Antibody Fv designs against a NADAR domain-containing protein

The starting design is an antibody Fv whose heavy and light chains both rest against a NADAR domain-containing protein. All structures and effects described here are computed predictions, and none has been confirmed by experiment.

Target sequence: MKRNFKATYIPPSSPAPVSAPSSSSSSSSSSGPAASCASDGESVIKFYGARNANGCFSNFSAHPILLRGKQWPTTEHYFQAQKFAGTPMEETIRLADTPARAKKLGRSHKATRRADWEKVKDDYMYKCVLAKFSQHVSIRRTLLDTGDALLVEHTSADSYWGDGGDGSGKNMLGKILMRVRDELRGQQEPTNKAQKASRGTLVNKRNNDT

Starting design: VH: QVQLQQSGPELVRPGASVKMSCKASGYTSTYYYIHWVKQRPGQALEWIGMISLKKGSTTLNQKFRGKATLNVDKSSNTAYMQLSSLTSEDSAVYYCARAYRGLRYWGQGTTLTVSS VL: DIQMTQSPASLSASVGETVTITCRASENVDFMLTWYQQKQGKSPQLLVYNANKLREGVPSRFSGSGSGTQFSLKINSLQPEDFGGYFCQHRNKRPGTFGGGTKLEVK

Backbone model:
């Protein structure tokens, strides 16, 4: 299969996330909802549902992304629409008023999804999850603050993207989130961070402690 | 150019405790953990646990609960591991490592010999 | 704990040969598998992450493959510097356990 991945449209003015109004971010540890799960020596962070603890990891979270020259209300909208890329159904899903509606449309038997979907779905999920955490600063920080914890979509309703409730599922969304975390952490390596922070005036030659 | 410099070899008696160090140098993001790994000849490597350089929070392999204690000194960017109630089974090389797409940066190892 | 069974434990080969080392997980670890090389007296060095991604600087004669429970590290056209120890490790659950290792020796 031939991949036509077009890297790297990063909009010059990412919209600020329409984040929850966290007016008093007296944060219990900058990780927001995700961090509290690891404080007792636990190295596994479970999430399910945009309104629940760790909800920013859900594809339903209200974090719009810019991809392929269009704004997508959630990663769920983007993911479901790619089943029908290049057809009118793609736009119908993008304009769905909720991610639940987008999911319902994407799973409809009345539209013919692309024949190669099962081969490409992980790559499309990776792309939209990477875009989400790249374009939204506050949740990017939340994801990075999970450190090396395992991220698990904990639900009995899904054994491919989630853990199946009993841990028997593939947890592919959790694995993709950890892959994205690694990618974004790599952008924080000394050379990359020095380049972003301030070239010419700040030299990144020090240990963490300076 | 992350570097992890570990403390020197240790020769100790059974029943004693030992504390070894792992100093991170170069640029180290606050998002990284220091992992600890045990290597005995003829046996598979064993993951001992990890500690956050930022928060000091730890996760241990259950096998090492009661044996290993992990700490960090944030001001010197140094992770420590203490091993207690030493037996000959604790004789090994101990590595610290930093993860980035797997255990990517490794210290040089600290050799512990427990001998009467 | 997920058990990692690595085979063979010891392997003799000549420079120029192609060898394959395998690693089997007792549970599905999907793509969450890492390969390391360790030369005598040295720290392990990461070769392959996420089953089939080469670390920067690793020669292309190395390749990783597999997913789920069965994984392989292939070394084409062995060079003198390739002899040493090889280990797999999964990262799917805690603890991330290691295979027993393969000692690759010159014939």
């Amino acid at each position: 299969m031939k991949r036509n991945f077009k890297a790297t449209y990063i909009p010059p003015s990412s919209p600020a996330p329409v984040s929850a109004p966290s007016s008093s971010s007296s944060s219990s540890s900058s990780s927001g909802p995700a961090a509290s799960c690891a404080s007792d020596g636990e190295s596994v962070i479970k999430f399910y549902g945009a309104r629940n603890a760790n909800g920013c990891f859900s594809n339903f979270s209200a974090h719009p992304i810019l991809l392929r020259g269009k704004q997508w209300p959630t990663t769920e909208h983007y993911f479901q629409a790619q089943k029908f890329a290049g057809t009118p159904m793609e736009e119908t899903i993008r304009l769905a008023d909720t991610p639940a509606r987008a999911k319902k449309l994407g799973r409809s038997h009345k539209a013919t999804r692309r024949a190669d979907w099962e081969k490409v779905k992980d790559d499309y999920m990776y792309k939209c999850v990477l875009a989400k955490f790249s374009q939204h600063v506050s949740i990017r920080r939340t994801l990075l603050d999970t450190g090396d914890a395992l991220l698990v979509e904990h639900t009995s309703a899904d054994s491919y993207w989630g853990d199946g409730g009993d841990g028997s599922g593939k947890n592919m969304l959790g694995k993709i989130l950890m892959r994205v975390r690694d990618e974004l952490r790599g952008q924080q390596e000394p050379t990359n961070k020095a380049q972003k922070a301030s070239r010419g005036t700040l030299v990144n030659k020090r240990n963490n402690d300076t | 150019q992350v570097q992890l410099q570990q403390s020197g070899p240790e020769l100790v008696r059974p029943g004693a405790s030992v504390k070894m160090s792992c100093k991170a140098s170069g640029y180290t993001s606050t998002y990284y953990y220091i992992h600890w790994v045990k290597q005995r000849p003829g046996q598979a490597l064993e993951w001992i646990g990890m500690i956050s350089l930022k928060k000091g929070s730890t996760t241990l392999n259950q096998k090492f609960r009661g044996k290993a204690t992990l700490n960090v000194d944030k001001s010197s960017n140094t992770a420590y591991m203490q091993l207690s109630s030493l037996t000959s089974e604790d004789s090994a090389v101990y590595y610290c490592a930093r993860a980035y797409r797997g255990l990517r940066y490794w210290g040089q190892g600290t050799t512990l010999t427990v001998s009467s | 704990d997920i058990q990692m069974t690595q085979s063979p434990a010891s392997l003799s080969a000549s420079v120029g040969e192609t060898v394959t080392i395998t690693c089997r997980a007792s549970e599905n670890v999907d793509f969450m598998l890492t390969w390391y090389q360790q030369k005598q007296g040295k720290s392990p060095q990461l070769l392959v992450y996420n089953a089939n991604k080469l670390r920067e600087g690793v020669p292309s004669r190395f390749s990783g493959s597999g997913s789920g429970t069965q994984f392989s590290l292939k070394i084409n056209s062995l060079q003198p510097e390739d002899f040493g120890g090889y280990f797999c490790q999964h990262r799917n659950k805690r603890p991330g356990t290691f295979g027993g290792g393969t000692k690759l020796e010159v014939k």

Binder residues carry H: for the heavy chain or L: for the light chain, and target residues have no prefix. Numbering runs sequentially along each chain and follows no antibody scheme.

CDR-H1 and CDR-H2 meet the target from L144 to D148, where a helix gives way to a loop. CDR-H3 lies against the helix bearing D182, E183 and G186. CDR-L1 covers M172 and K175, while CDR-L3 reaches S43, D148, L150 and K175. Each trial alters the baseline, the best design up to that point.

Trial 1 is L:N92->R, in CDR-L3, where the asparagine hydrogen-bonds to K175. The substitution is computed to be strongly unfavorable. The variant cannot be placed reliably on the target, so its contacts are unknown. A long, positive side chain beside a target lysine is a plausible cause.

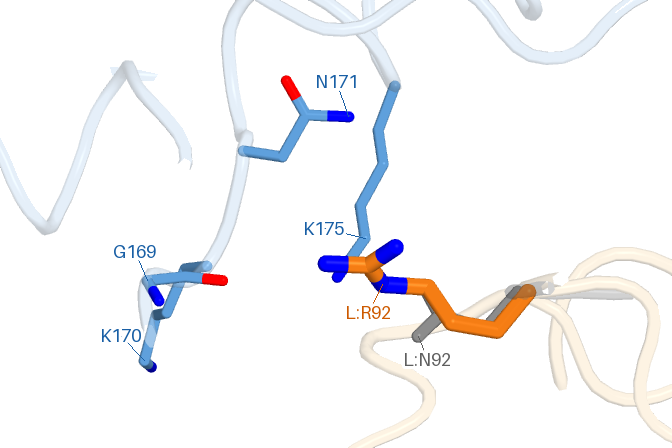
L:N92->R is laid onto the earlier pose near K170, N171 and K175, with the old side chain gray, the new one orange and target residues blue. In every panel, a dashed line is a polar contact in that particular model; only those that persist from model to model count as bonds in the text.

Trial 2, H:Y33->K, replaces a CDR-H1 tyrosine that lies against G147 and D148. By the model, this variant is far less likely to bind, and its position is uncertain. Lysine might seem a natural partner for D148, but that residue already has H:H35 beside it, and a flexible, charged chain may fit poorly against the loop.

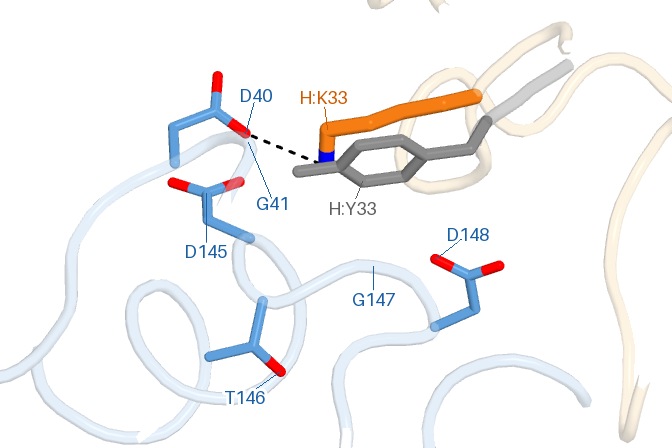
H:Y33->K is shown with target D145, G147 and D148.

Trial 3 makes H:Y105->N at the end of CDR-H3, where the tyrosine only grazes E189. The change is computed to be unfavorable, and no dependable pose emerges. So faint a contact does not explain the loss, though the ring may help support the binder's own loop.

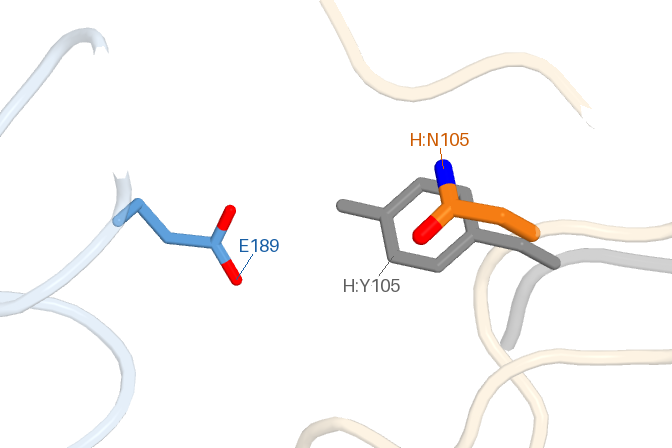
H:Y105->N is shown with target E189.

Trial 4 combines H:Y27->V + H:L53->I + H:Y100->N + L:V29->T. H:Y27 rests on E189 and P190, and H:Y100 on D182 and G186. H:L53 has no consistent contact, and L:V29 just brushes K175. The set is computed to be highly unfavorable, leaving the placement unresolved. Losing both aromatic surfaces could account for this, but no substitution can be singled out.

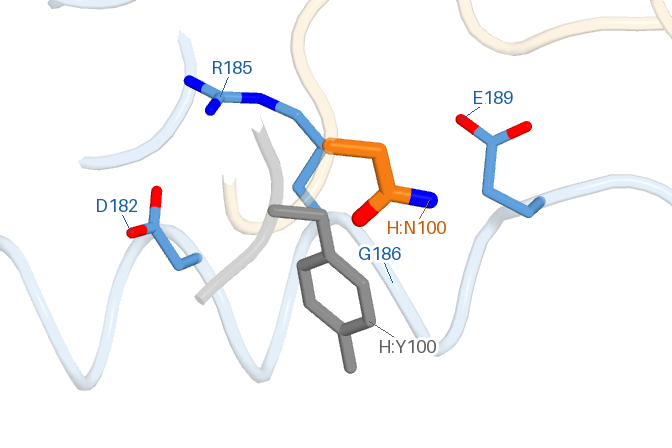
H:Y100->N is shown with target D182, R185, G186 and E189.

In trial 5, L:R94->E replaces a CDR-L3 arginine that leans on S43 and L150 and hydrogen-bonds to the D148 backbone. The model makes this variant much less likely to bind and finds no trustworthy pose. Glutamate cannot donate that hydrogen bond, and it probably brings unwelcome negative charge toward D148.

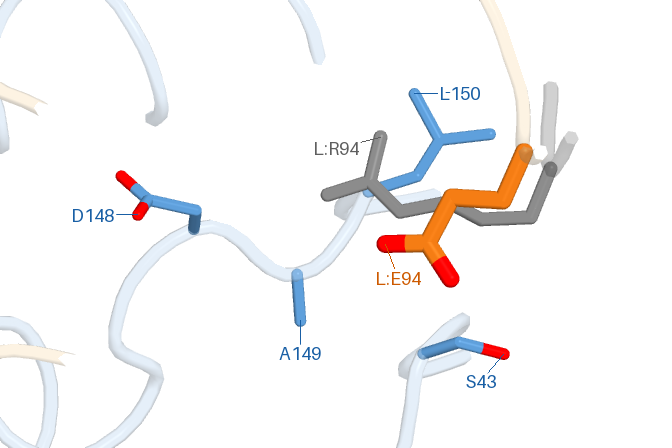
L:R94->E is shown with target S43, D148 and L150.

Trial 6 is H:T28->Y + H:Y31->S + L:N50->Q + L:K93->I. H:Y31 covers L144 and D145, while H:T28 makes no lasting contact. L:N50 skims R179, and L:K93 skims L150 and G167. Together the changes are computed to be very unfavorable. Without a reliable structure, lost cover at H:31 cannot be told apart from added bulk at H:28 or the light-chain changes.

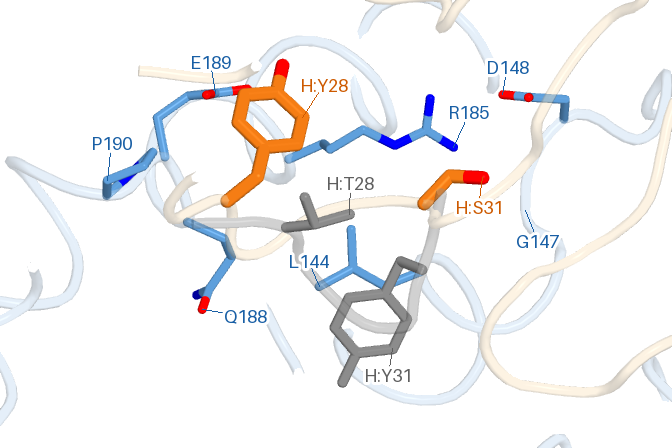
H:Y31->S and H:T28->Y are laid onto the earlier pose near L144, R185, E189 and P190.

Trial 7 brings together H:G26->S + H:R101->M + L:M32->G + L:R94->K. H:G26 has no stable contact, H:R101 touches D182 and forms a salt bridge with E183, and L:M32 lies against K175. L:R94 meets S43, D148 and L150. Binding is far less likely, by the model, and the pose is undetermined. Removing the salt bridge and the methionine's surface may weaken both chains' hold, although their shares are unknown.

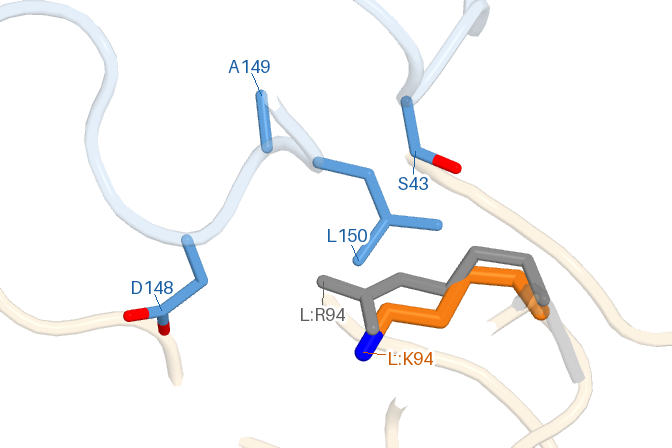
L:R94->K is laid onto the earlier pose near S43, D148 and L150.

Trial 8 tests H:Y31->N, taking away the ring that covers L144 and D145. This is computed to be favorable and becomes the baseline. The asparagine hydrogen-bonds to the D145 backbone and sits against D145 and G147, suggesting that a compact amide suits the end of this helix. The Fv also shifts: L:F31 gains contact with R179, H:Y32 loses its bond to the R185 backbone, and L:R94 leaves S43.

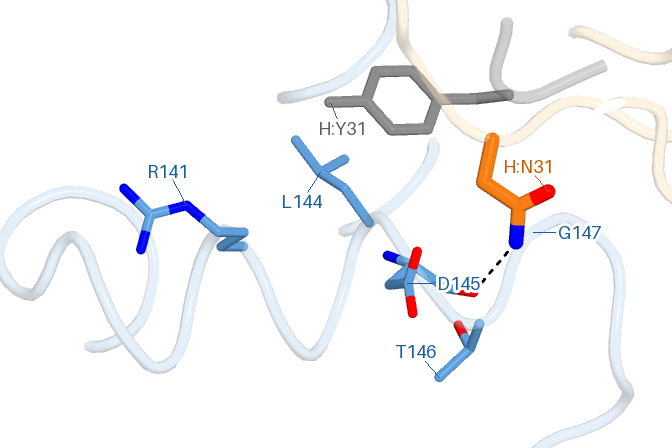
H:Y31->N is shown with target L144, D145 and G147.

Trial 9, H:Y33->D, again replaces the tyrosine against G147 and D148. The variant is more likely to bind, by the model, and is carried forward. Aspartate keeps those contacts and adds a hydrogen bond to the D148 backbone, despite the nearby like charge. As the pose adjusts, H:H35 settles against D148, the H:N31 backbone bonds to R185, and L:K93 bonds to the G167 backbone. Given the lysine result, a close fit to the loop seems to matter more here than opposite charge.

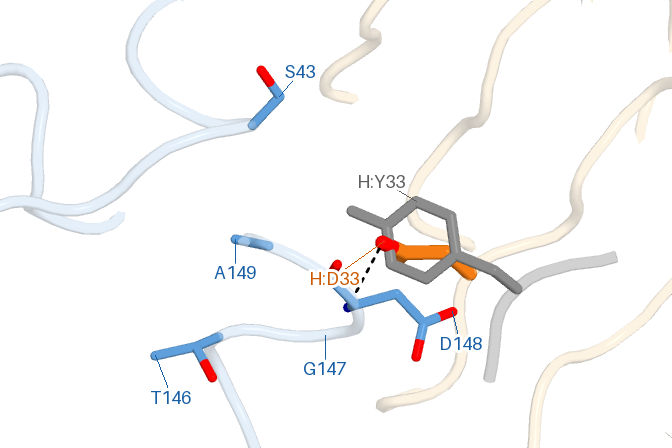
H:Y33->D is shown with target T146, G147 and D148.

Trial 10 is L:D30->N, at a CDR-L1 aspartate that now forms salt bridges with K170 and K175. The effect is computed to be strongly unfavorable. Asparagine only brushes the lysines, and the binder moves, giving up links to R185, S43 and G167. Because the two side chains are nearly the same shape, the negative charge is very probably what counts.

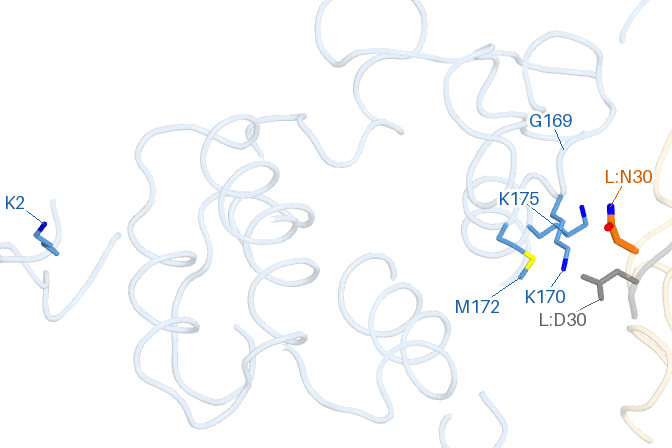
L:D30->N is shown with target K170, M172 and K175.

Trial 11 makes H:A99->F in CDR-H3, where the alanine scarcely reaches D148. The change is computed to be about neutral, so the baseline stands. The ring rests on D148, but H:H35 stops lying against that residue, L:K93 loses its bond to G167 and L:R94 loses its bond to S43. The gain and losses may simply cancel.

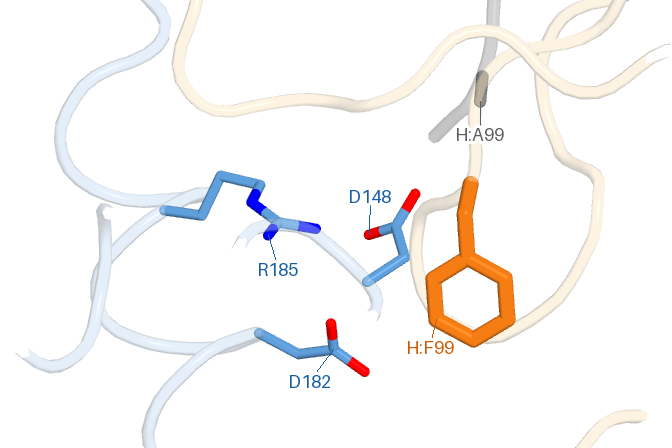
H:A99->F is shown with target D148, D182 and R185.

Trial 12, H:Y100->S, shortens the CDR-H3 side chain lying over D182 and G186. By the model, the result is much less likely to bind. Serine loses D182 and only grazes R185, G186 and E189. The shifted Fv picks up contacts with E42, but H:Y32 releases E189, H:M50 leaves S43 and L:K93 releases G167. Serine is probably too short to stay against this helix.

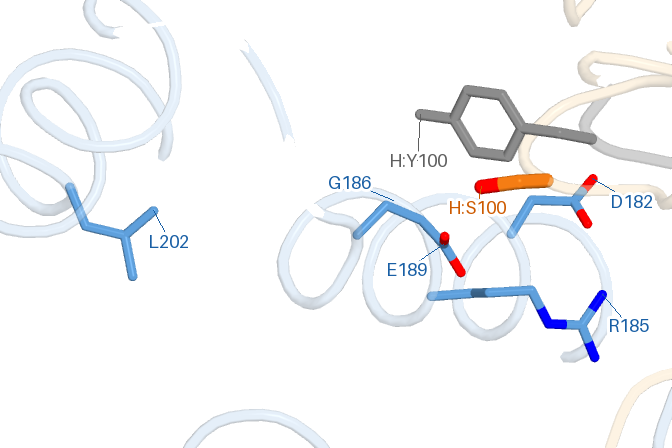
H:Y100->S is shown with target D182, R185, G186 and E189.

Trial 13 is H:N31->Y + H:D33->S + H:Y100->Q + L:R94->Y. In the baseline, H:N31 touches L144 and bonds through its backbone to R185, H:D33 sits on G147 and D148, and H:Y100 covers D182 and G186. L:R94 touches L150 and bonds to the S43 and D148 backbones. The combination is computed to be favorable, and all four substitutions enter the baseline.

The restored H:Y31 spreads over L144, D145 and R185 and keeps the backbone bond. H:S33 bonds through its own backbone to D148, with no like charge, and H:Q100 rests on D182 and bonds to its backbone. L:Y94 lies against S43 and L150 and retains the bond to D148, while L:K93 lets go of G167 as the pose shifts. Relief of repulsion and broader packing could both help, but no substitution is isolated. The best choice at H:31 may depend on its neighbors.

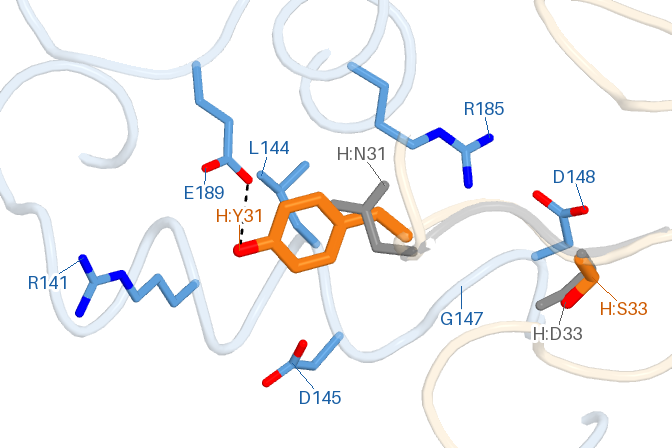
H:N31->Y and H:D33->S are shown with target L144, D145, D148 and R185.

Trial 14 places H:S57->Y in CDR-H2, where the serine touches E42. The model rates the variant less likely to bind. The tyrosine keeps E42, reaches A38 and hydrogen-bonds to S25, and in the altered pose H:Y27 bonds to the Q188 backbone. These added contacts do not explain the decline, though S25 lies in a serine-rich, probably flexible stretch that may offer little grip.

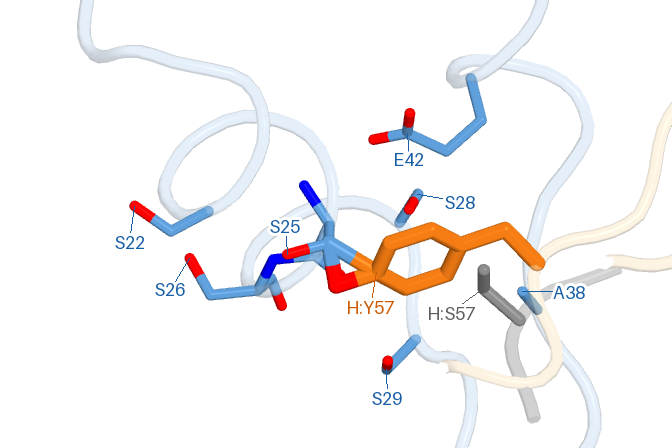
H:S57->Y is shown with target S25, A38 and E42.

Trial 15 combines H:S33->Y + H:K55->S + H:R101->S + L:N92->M. H:S33 holds D148, H:K55 bonds to the D145 backbone, and H:R101 touches D182 and pairs with E183. L:N92 by now only skims L150 and K175. This set is computed to be unfavorable. H:Y33 covers G147 and D148 and bonds to the G41 backbone, H:S55 bonds to D40, H:S101 bonds to D182, and L:M92 touches K175. The binder shifts, and H:M50 leaves D148. Removing two positive charges from an acidic surface may outweigh the new bonds, but the causes cannot be separated.

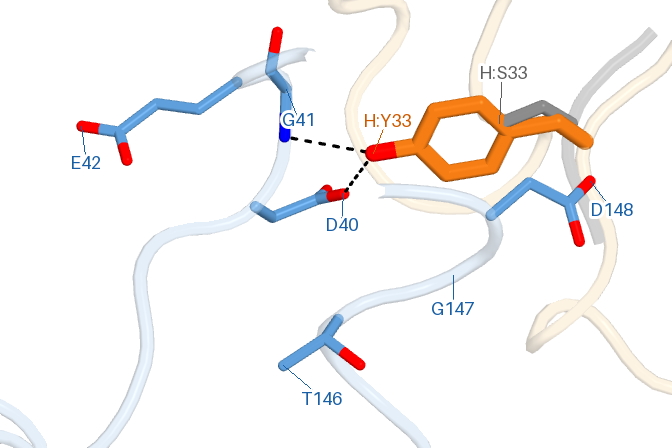
H:S33->Y is shown with target G41, G147 and D148.

Trial 16 repeats H:A99->F on the current baseline, where the alanine lightly touches D148 and R185. By the model, the variant is about as likely to bind, and it is not kept. Phenylalanine rests on D148 and bonds through its backbone to R185, while H:Y27 gains a bond to the Q188 backbone. In both settings the position appears to accept a ring without benefiting from it.

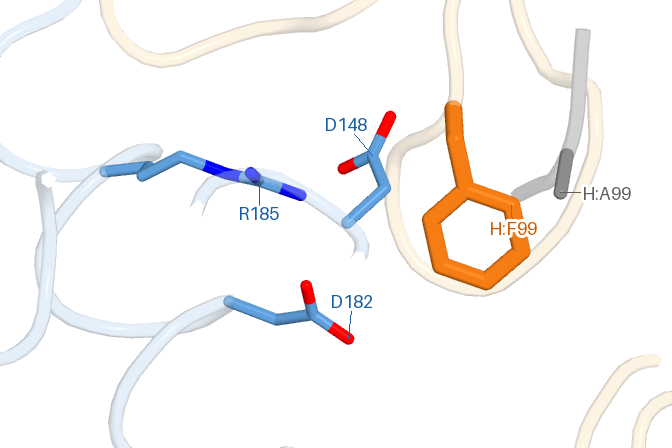
H:A99->F is shown beside target D148, D182 and R185.

Trial 17 is H:Y27->L + H:S33->D + H:Q100->M + L:N92->S. H:Y27 lies against Q188 and hydrogen-bonds to it, H:S33 holds D148, H:Q100 holds D182, and L:N92 grazes L150 and K175. The computed effect is roughly neutral, leaving the baseline unchanged. With the pose shifted, H:D33 bonds to the D148 backbone, again near like charge. H:L27, H:M100 and L:S92 make only faint contact with E189, D182 and L150, respectively. The lost bonds to Q188 and D182 seem dispensable here, although offsetting effects are possible.

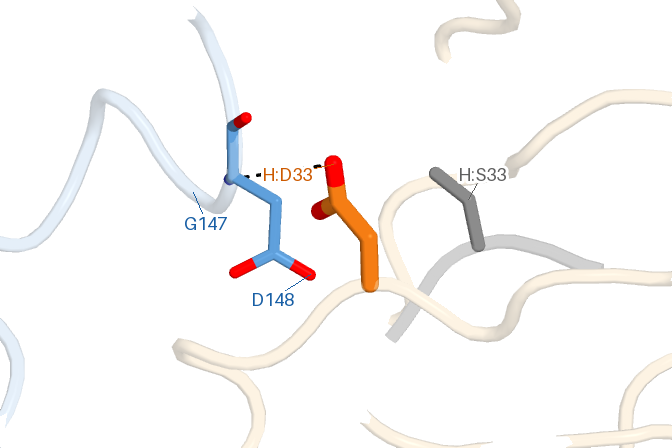
H:S33->D is shown with target G147 and D148.

The best design overall comes from trial 13. It differs from the start by H:Y33->S + H:Y100->Q + L:R94->Y, has a confidently predicted interface and is far more likely to bind, by the model.

Final design: VH: QVQLQQSGPELVRPGASVKMSCKASGYTSTYYSIHWVKQRPGQALEWIGMISLKKGSTTLNQKFRGKATLNVDKSSNTAYMQLSSLTSEDSAVYYCARAQRGLRYWGQGTTLTVSS VL: DIQMTQSPASLSASVGETVTITCRASENVDFMLTWYQQKQGKSPQLLVYNANKLREGVPSRFSGSGSGTQFSLKINSLQPEDFGGYFCQHRNKYPGTFGGGTKLEVK

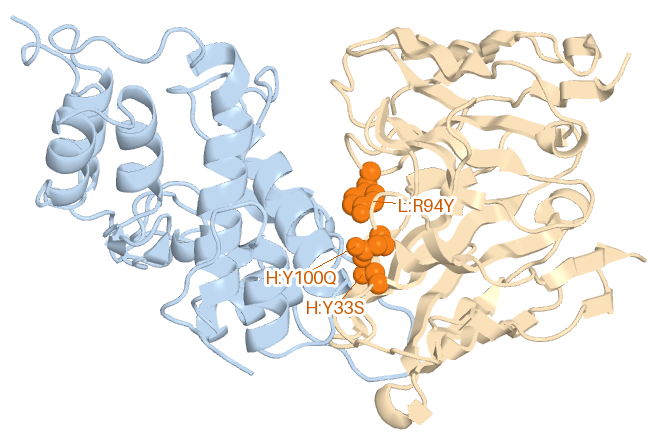
The whole final complex shows the target in pale blue and the binder in pale orange, with side chains that differ from the start as orange spheres.

The predictions favor a binder that fits closely around the D148 loop. H:33 does well with a small polar residue, aspartate or serine, next to H:H35 and H:M50. L:94 suits arginine or tyrosine, which can lie against L150 and donate a hydrogen bond to the D148 backbone. Either asparagine or tyrosine can serve at H:31 beside L144 and D145, depending on context. Facing the D182 helix, H:100 appears to need some length, as tyrosine, glutamine and methionine all occur in well-performing designs.

The clearest charge preference is for a negative residue at L:30, against K170 and K175. The best design also keeps H:K54 and H:K55 at D145, H:R101 at E183, and L:F31 and L:M32 against the K175 helix, although none of these is tested alone.

The predictions argue against lysine at H:33, arginine at L:92, glutamate at L:94, serine at H:100 and asparagine at L:30 or H:105. Added aromatic bulk brings no computed gain at H:99 and a loss at H:57, so extra contact alone is a poor guide on this target.